# Side-chain replacements in a minibinder against a viral tail collar fiber

The target is a viral tail collar fiber protein.

Target sequence: MITDTLRNLIVDYIVTQVVGGDLGLGGNSASPNATTLDVPLSLSASNYTISAVATDENVLEIKMVVPFGNITGKTIREMGVFDDASFTNMLTRINFDGVGPFSATGDLEILIIMEVE

Starting binder sequence: RRLRARRTGGLQILPEADINEYDANGNLIYAEGYEYEYDPRGRLILIRIFDARDRLVKVIRYN

Folding the sequences together gives this model.
Amino acid sequence: MITDTLRNLIVDYIVTQVVGGDLGLGGNSASPNATTLDVPLSLSASNYTISAVATDENVLEIKMVVPFGNITGKTIREMGVFDDASFTNMLTRINFDGVGPFSATGDLEILIIMEVE
Amino acid sequence: RRLRARRTGGLQILPEADINEYDANGNLIYAEGYEYEYDPRGRLILIRIFDARDRLVKVIRYN
Repeated sequence: MITDTLRNLIVDYIVTQVVGGDLGLGGNSASPNATTLDVPLSLSASNYTISAVATDENVLEIKMVVPFGNITGKTIREMGVFDDASFTNMLTRINFDGVGPFSATGDLEILIIMEVE
Repeated sequence: RRLRARRTGGLQILPEADINEYDANGNLIYAEGYEYEYDPRGRLILIRIFDARDRLVKVIRYN
């Protein structure tokens, strides 16, 4: 059994690595070997915000916010979290039933909660 | 009889996601299983509740 100290160190490390985010239109692939989104939008850093914070010793929350104007006419089916804004390493990929299309104004928010067990 | 846990293969990181939508005024208009409507003054007037199959199961209206 790993210690609570190790769980907290892992959470803190992951928080430092959450830098880039992207959305995509594909998404039935849930492979743990995936290194990219299936059909990425390739968002620029000015098109979204992404941040992460530890919410408990073993829990972190990642929040990505994308104004609807940057995803107009899209049905979003996947999200990826990356260690830089150039999408060098994908840390996690979340797949979901499509959301959208979006009105001209407003924001999409995706909250990812990660628990280290 | 030197029985130690020699494996750390029990480590798991299990991500779960919530997807939300906000209008231009910052009011929540969609969360999973819920839709919200507001009057022109930003007061909540209606909640729609959906089941796991996205079927409407309840509507709450406020005066």

All structures and outcomes here are a structural model's predictions, plausible but not verified by measurement.

## The binder's first strand and flanking loops

The first candidate carries D18N in the binder's first strand, where D18 hydrogen-bonds to target L111, backbone to backbone. It ranks level with the starting design, which remains the parent. N18 keeps the bond, and the charge here appears to matter little.

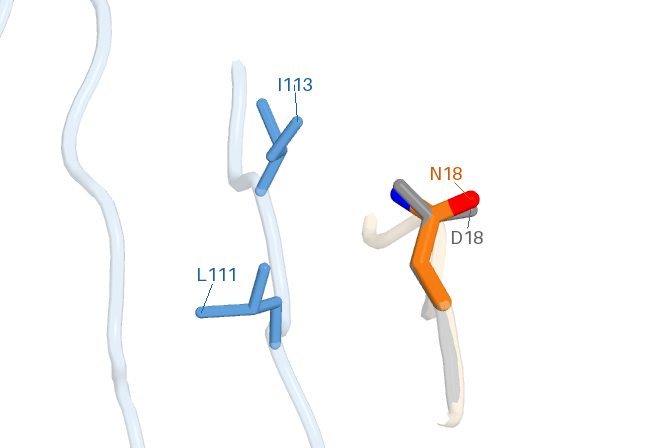
D18N beside target L111 and I113, with the old side chain in gray, the new one in orange and target residues in blue. Each close-up shows one of several predicted models, with close polar atoms joined by dashes; only those that persist from model to model count as bonds in the text.

A17L enlarges an alanine that only grazes target I94, I110, L111 and I112. The ranking is essentially unchanged, and A17 stays. The leucine rests against target I94 and F96, and binder D18 gains contact with target L111, but this extra packing brings no evident benefit.

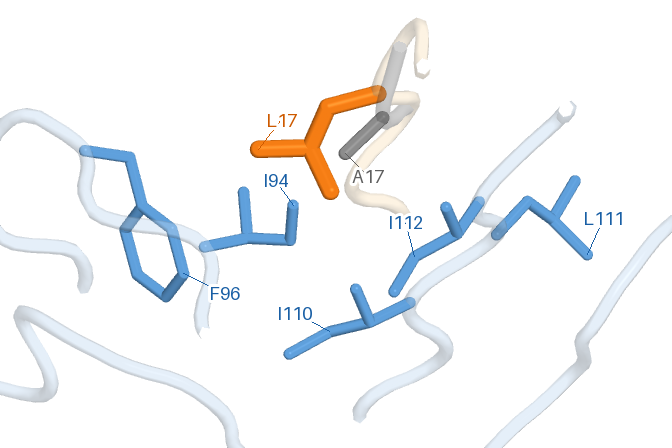
A17L with target I94, F96, I110, L111 and I112.

E21D shortens a strand glutamate that lies against target F68 and F102. This is predicted to weaken binding, and the model cannot place the binder with confidence. Aspartate keeps the charge but may lack the reach to meet the aromatic rings.

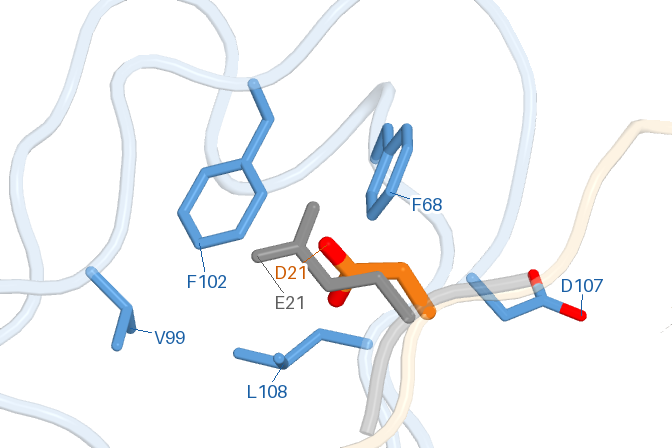
E21D with target F68, F102 and neighboring residues.

L14F replaces a leucine that pairs with the backbone of target E115 and touches target E117. The candidate ties with the parent and is set aside. F14 makes the same contacts, so the ring seems to add nothing.

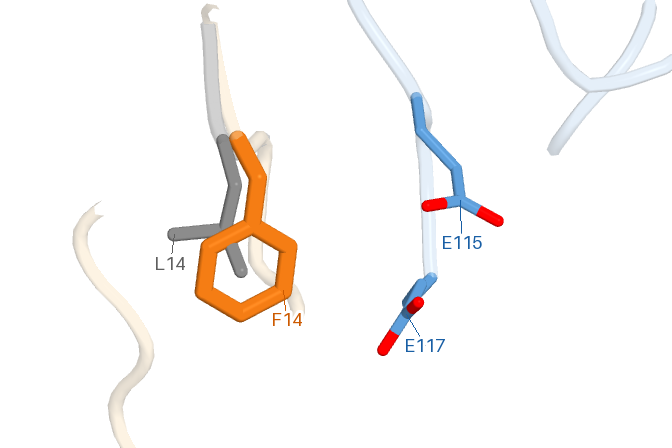
L14F with target E115 and E117.

E21R reverses the charge of the residue next to target F68 and F102. It is inferior by the score, and its bound position is uncertain. Arginine has ample reach, so length alone is probably not what this site needs.

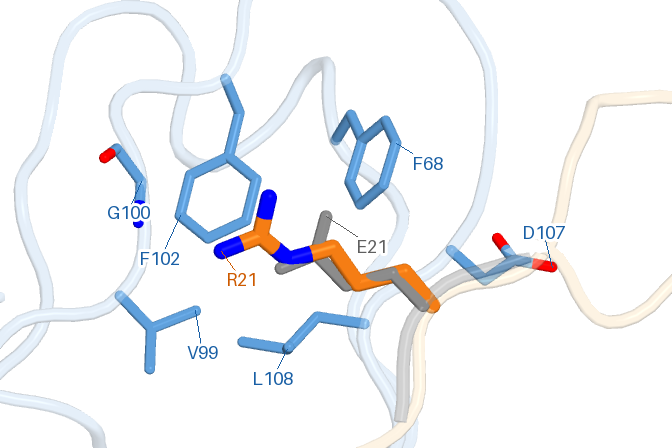
E21R with target F68, V99, F102 and nearby residues.

N20S alters a strand asparagine that holds target E109 through both backbone pairing and a further hydrogen bond. The candidate ranks worse. No reliable complex emerges, perhaps because serine is too small to engage the target's side chains.

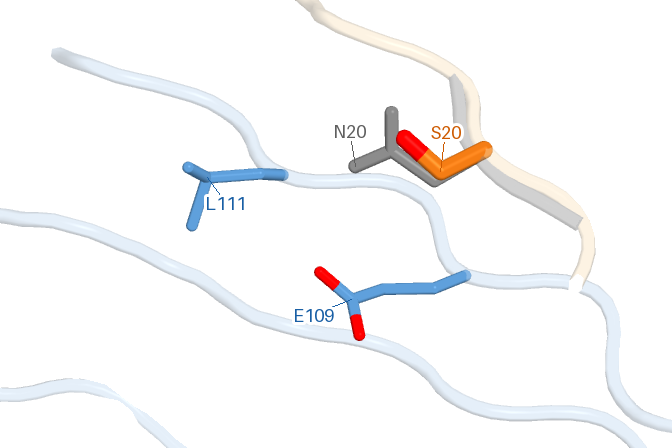
N20S with target E109 and L111.

In the loop before the strand, L11E replaces a leucine that leans on target helix residue I10. Predicted binding weakens, and the docking becomes doubtful. A charged group is likely a poor partner for that hydrophobic surface.

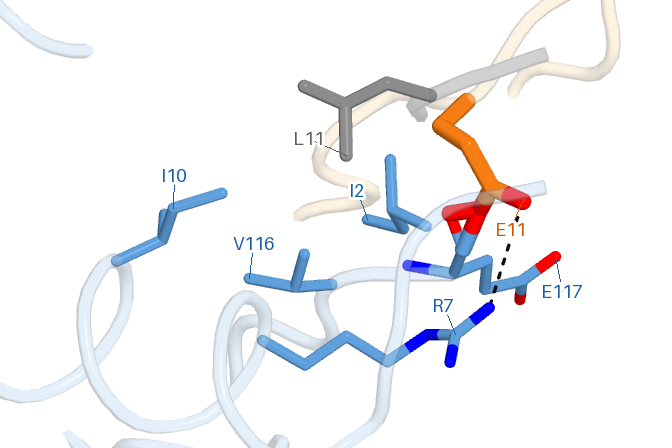
L11E with target I2, I10 and surrounding residues.

The next candidate combines I19A and E21K. In the parent, I19 nestles against target F96, V99 and I110, while E21 meets target F68 and F102. The pair ranks worse and yields no trustworthy arrangement. Lost hydrophobic bulk, reversed charge or both could be responsible.

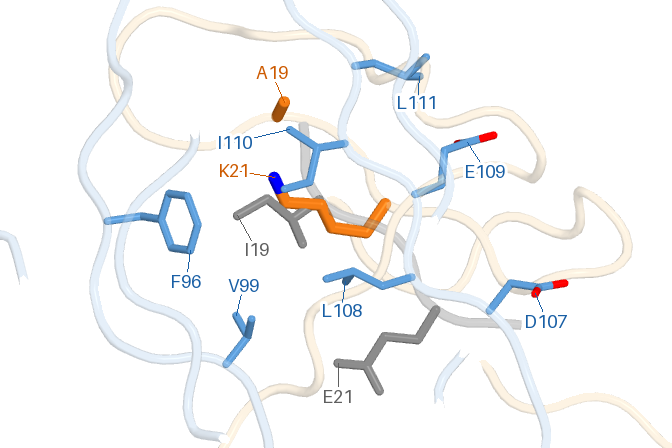
I19A and E21K laid onto the earlier design's pose, with target F96, V99, I110 and nearby residues.

A24Y sits in the loop after the strand, where alanine just brushes target T105 and G106. It is inferior to the parent by the score, with no dependable placement. Tyrosine may crowd the target loop, though the contacts do not establish this.

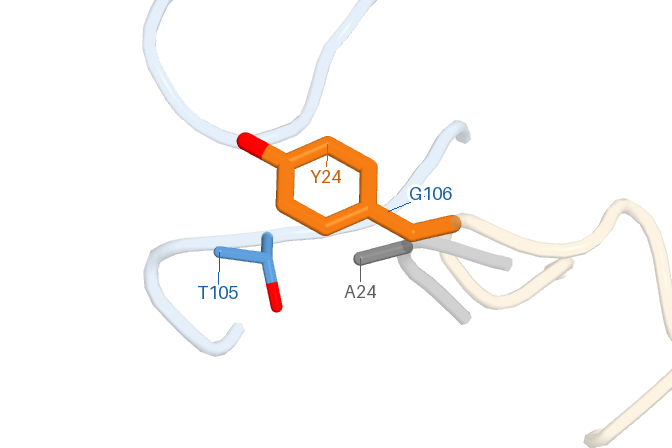
A24Y with target T105 and G106.

## Around target M114 to E117

P15I replaces a strand proline that rests on target I94. The replacement is predicted to strengthen binding, and this candidate becomes the parent. I15 lies against target M114 instead. Proline lacks an amide hydrogen and fits poorly in most strands, whereas branched isoleucine favors them, so a more regular strand may contribute along with the new contact.

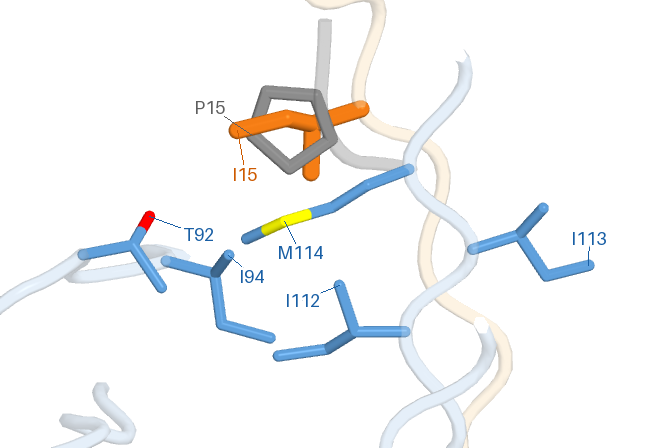
P15I with target I94, M114 and neighboring residues.

On this parent, L14Y changes the leucine that bonds to the target E115 backbone and touches target E117. The score hardly moves, and L14 is retained. Tyrosine reproduces both contacts, with no apparent use for its hydroxyl.

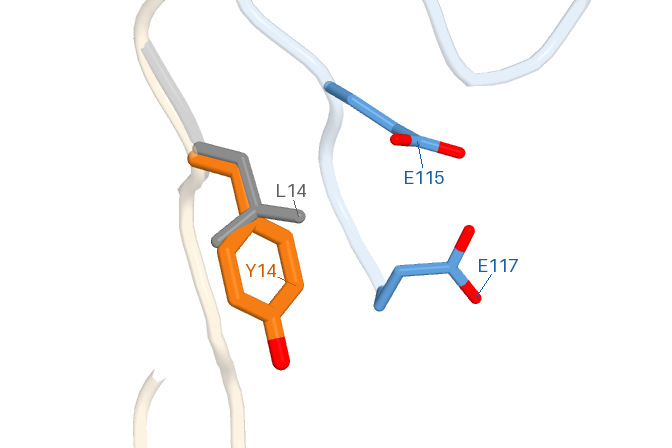
L14Y with target E115 and E117.

L14I exchanges the same leucine, beside target E115 and E117, for its isomer. It ranks alongside the parent and is not adopted. The contacts persist, suggesting that this position works mainly through its backbone.

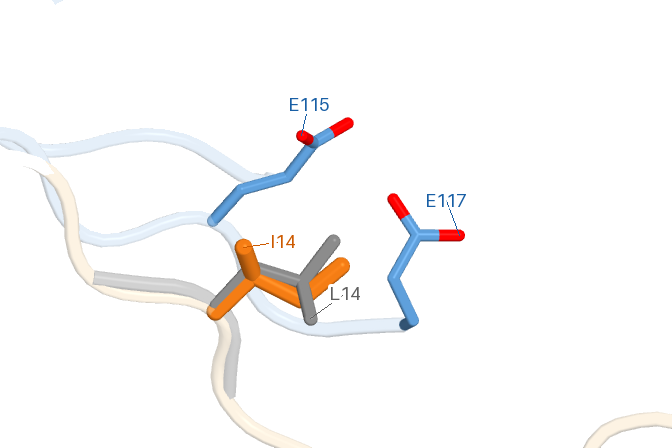
L14I with target E115 and E117.

L11N and E21L together alter the residue on target I10 and the one on target F68 and F102. The candidate ranks far worse, and the model settles on no convincing complex. Asparagine may forfeit a hydrophobic contact, and leucine may not reproduce the fit of glutamate, but their shares of the loss are unknown.

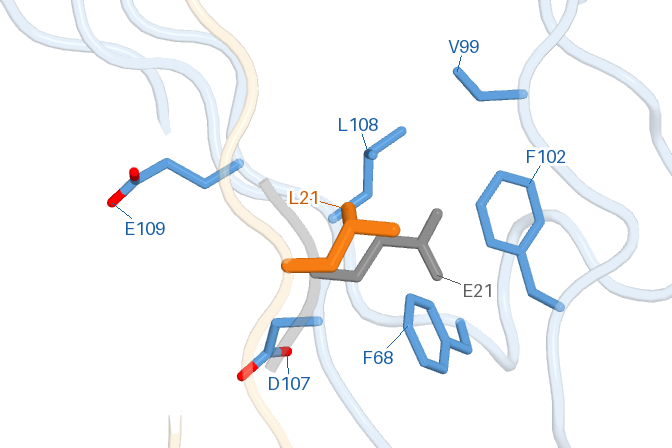
E21L laid onto the earlier design's pose, with target F68, F102 and nearby residues.

Q12H and L14T change strand residues that pair with the backbones of target E117 and E115, respectively; L14 also touches E117. Predicted binding is about the same, so the parent stands. Both backbone bonds survive, and T14 trades packing on target E117 for a hydrogen bond, apparently an even exchange.

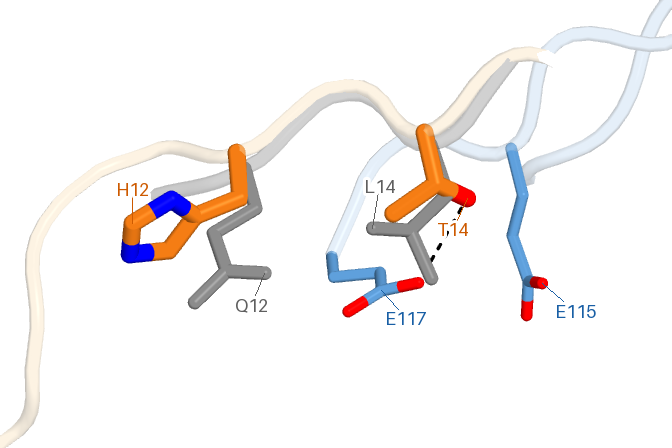
L14T and Q12H with target E115 and E117.

Q12S trims the glutamine whose backbone bonds to target E117. This candidate also draws level and is not carried forward. Serine keeps the bond, which likely needs no particular side chain.

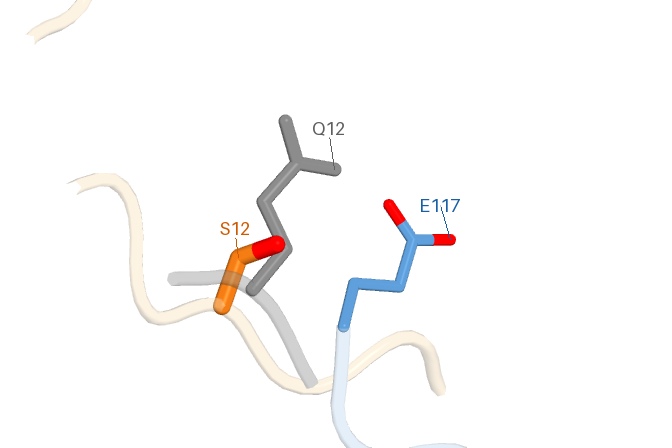
Q12S with target E117.

## Around target G106 to I113

N20F puts an aromatic ring in place of the asparagine that hydrogen-bonds to target E109. It is superior by the score and becomes the parent, with I15 retained. F20 keeps the backbone pairing and lies across target E109 and L111. Elsewhere, binder A17 gains contact with target I94, binder I19 leaves target I110, and binder Y22 loses a hydrogen bond to target E109. Covering the leucine and the glutamate's nonpolar stem seems to outweigh the lost polar contacts, something the small serine could not offer.

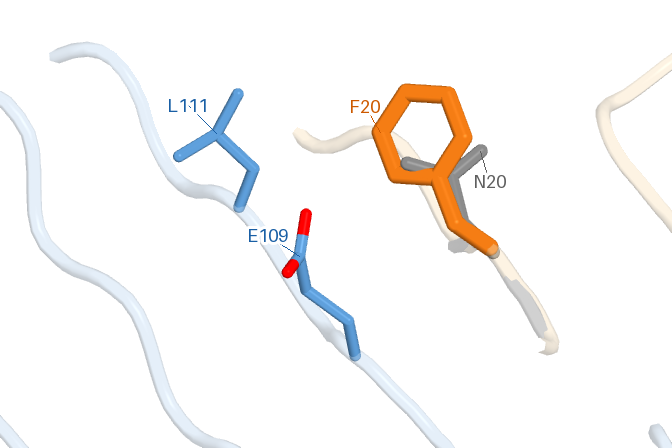
N20F with target E109 and L111.

E21L is next paired with A24L, changing the glutamate on target F68 and F102 and the alanine at the edge of target T105 and G106. Binding is predicted to weaken sharply, and the binder's placement is unresolved. Both candidates containing E21L fall far behind, which casts suspicion on it, but neither isolates it, and bulk at position 24 may also hurt.

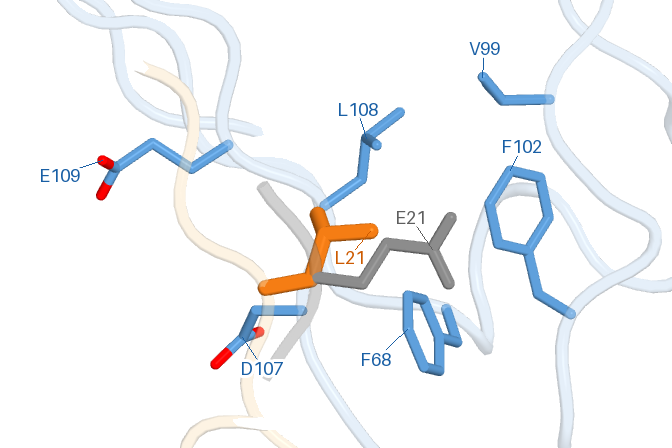
E21L laid onto the earlier design's pose, with target F68, V99, F102 and adjacent residues.

E21Q removes the charge from the residue against target F68 and F102 while nearly preserving its shape. The candidate ranks worse, so E21 stays. Q21 turns from the rings to target G106, touching it and hydrogen-bonding to its backbone. Binder I19 gains contact with target L108 and binder Y30 with target V99, evidently without making up the difference. The site seems to favor glutamate's length and charge together, although the contacts do not explain the role of the charge.

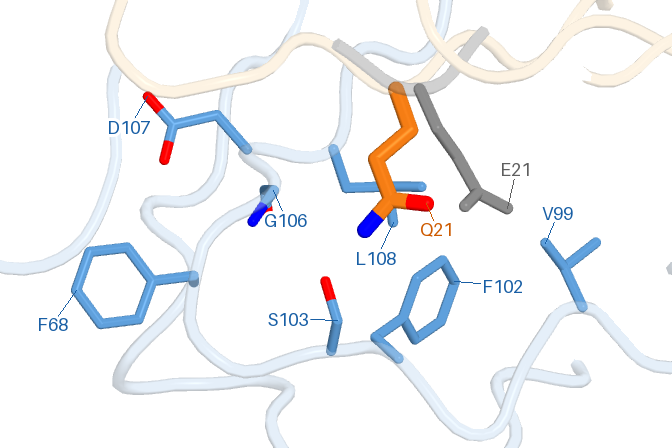
E21Q with target F68, F102, G106 and surrounding residues.

D18Y and D23Q replace the strand aspartate paired with target L111 and a loop aspartate that skims target G106. The candidate is far superior by the score, and both replacements are kept. Y18 preserves the backbone bond and packs against target I113, while Q23 remains at the fringe of target G106. Binder L11 now also reaches target I2, and binder Y34 meets target F96 and hydrogen-bonds to the backbone of target D97; binder A17 loses its contact with target I94. The tyrosine's hydrophobic contact is a plausible source of the gain, since D18N earlier removed the charge to little effect, but D23Q may contribute too.

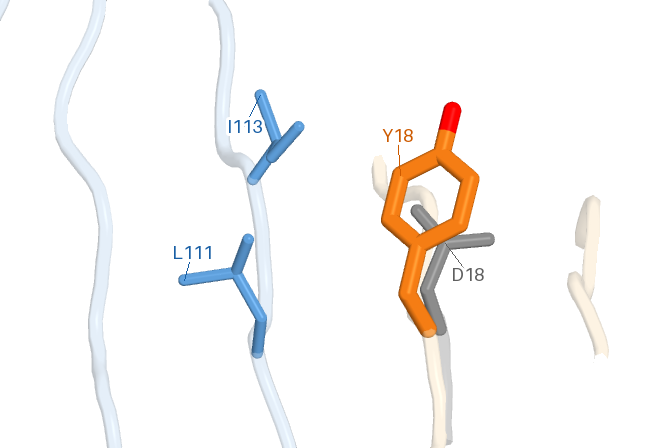
D18Y with target L111 and I113.

## The resulting complex

The best design carries P15I, D18Y, N20F and D23Q. It ranks far better than the starting design, and its interface is predicted with confidence.

Final binder sequence: RRLRARRTGGLQILIEAYIFEYQANGNLIYAEGYEYEYDPRGRLILIRIFDARDRLVKVIRYN

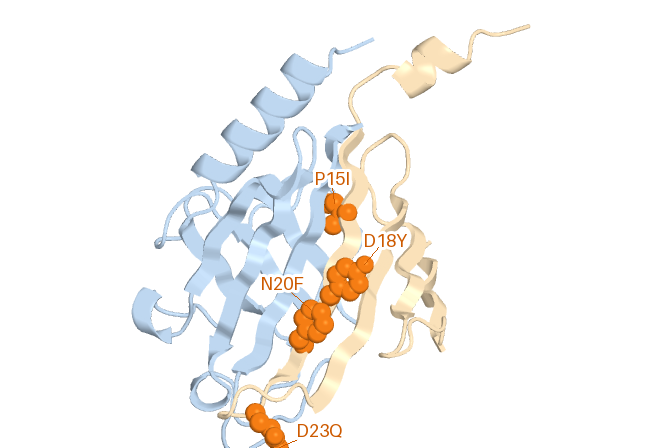
The whole final complex, with the target in pale blue, the binder in pale orange and side chains that differ from the start as orange spheres.

## What the target wants from a binder

The predictions favor a binder strand that pairs with target residues D107 to E117, through the backbones of binder positions 12, 14, 16, 18, 20 and 22. Positions 12 and 14 tolerate every side chain tried. Position 15 favors isoleucine over proline, joining binder I13 against target M114. Aromatic residues appear well suited to position 20, over target E109 and L111, and probably to position 18, over target I113.

The predictions also favor keeping binder L11 on target I2 and I10, and binder E21 on target F68 and F102. Binder I19, against target F96 and V99, probably needs its hydrophobic bulk, though it is never changed alone. Beyond the first strand, the final model places binder Y34, Y36, I47, I49 and I60 along target N95 to D97, with a salt bridge from binder K58 to target D97, and binder R43, L44 and Y62 around target A30. No candidate varies these supporting positions.

The changes to avoid, on these predictions, are a charged or polar residue at position 11, a small one at 20 and probably 19, a bulky one at 24, and any of the tested departures from glutamate at 21.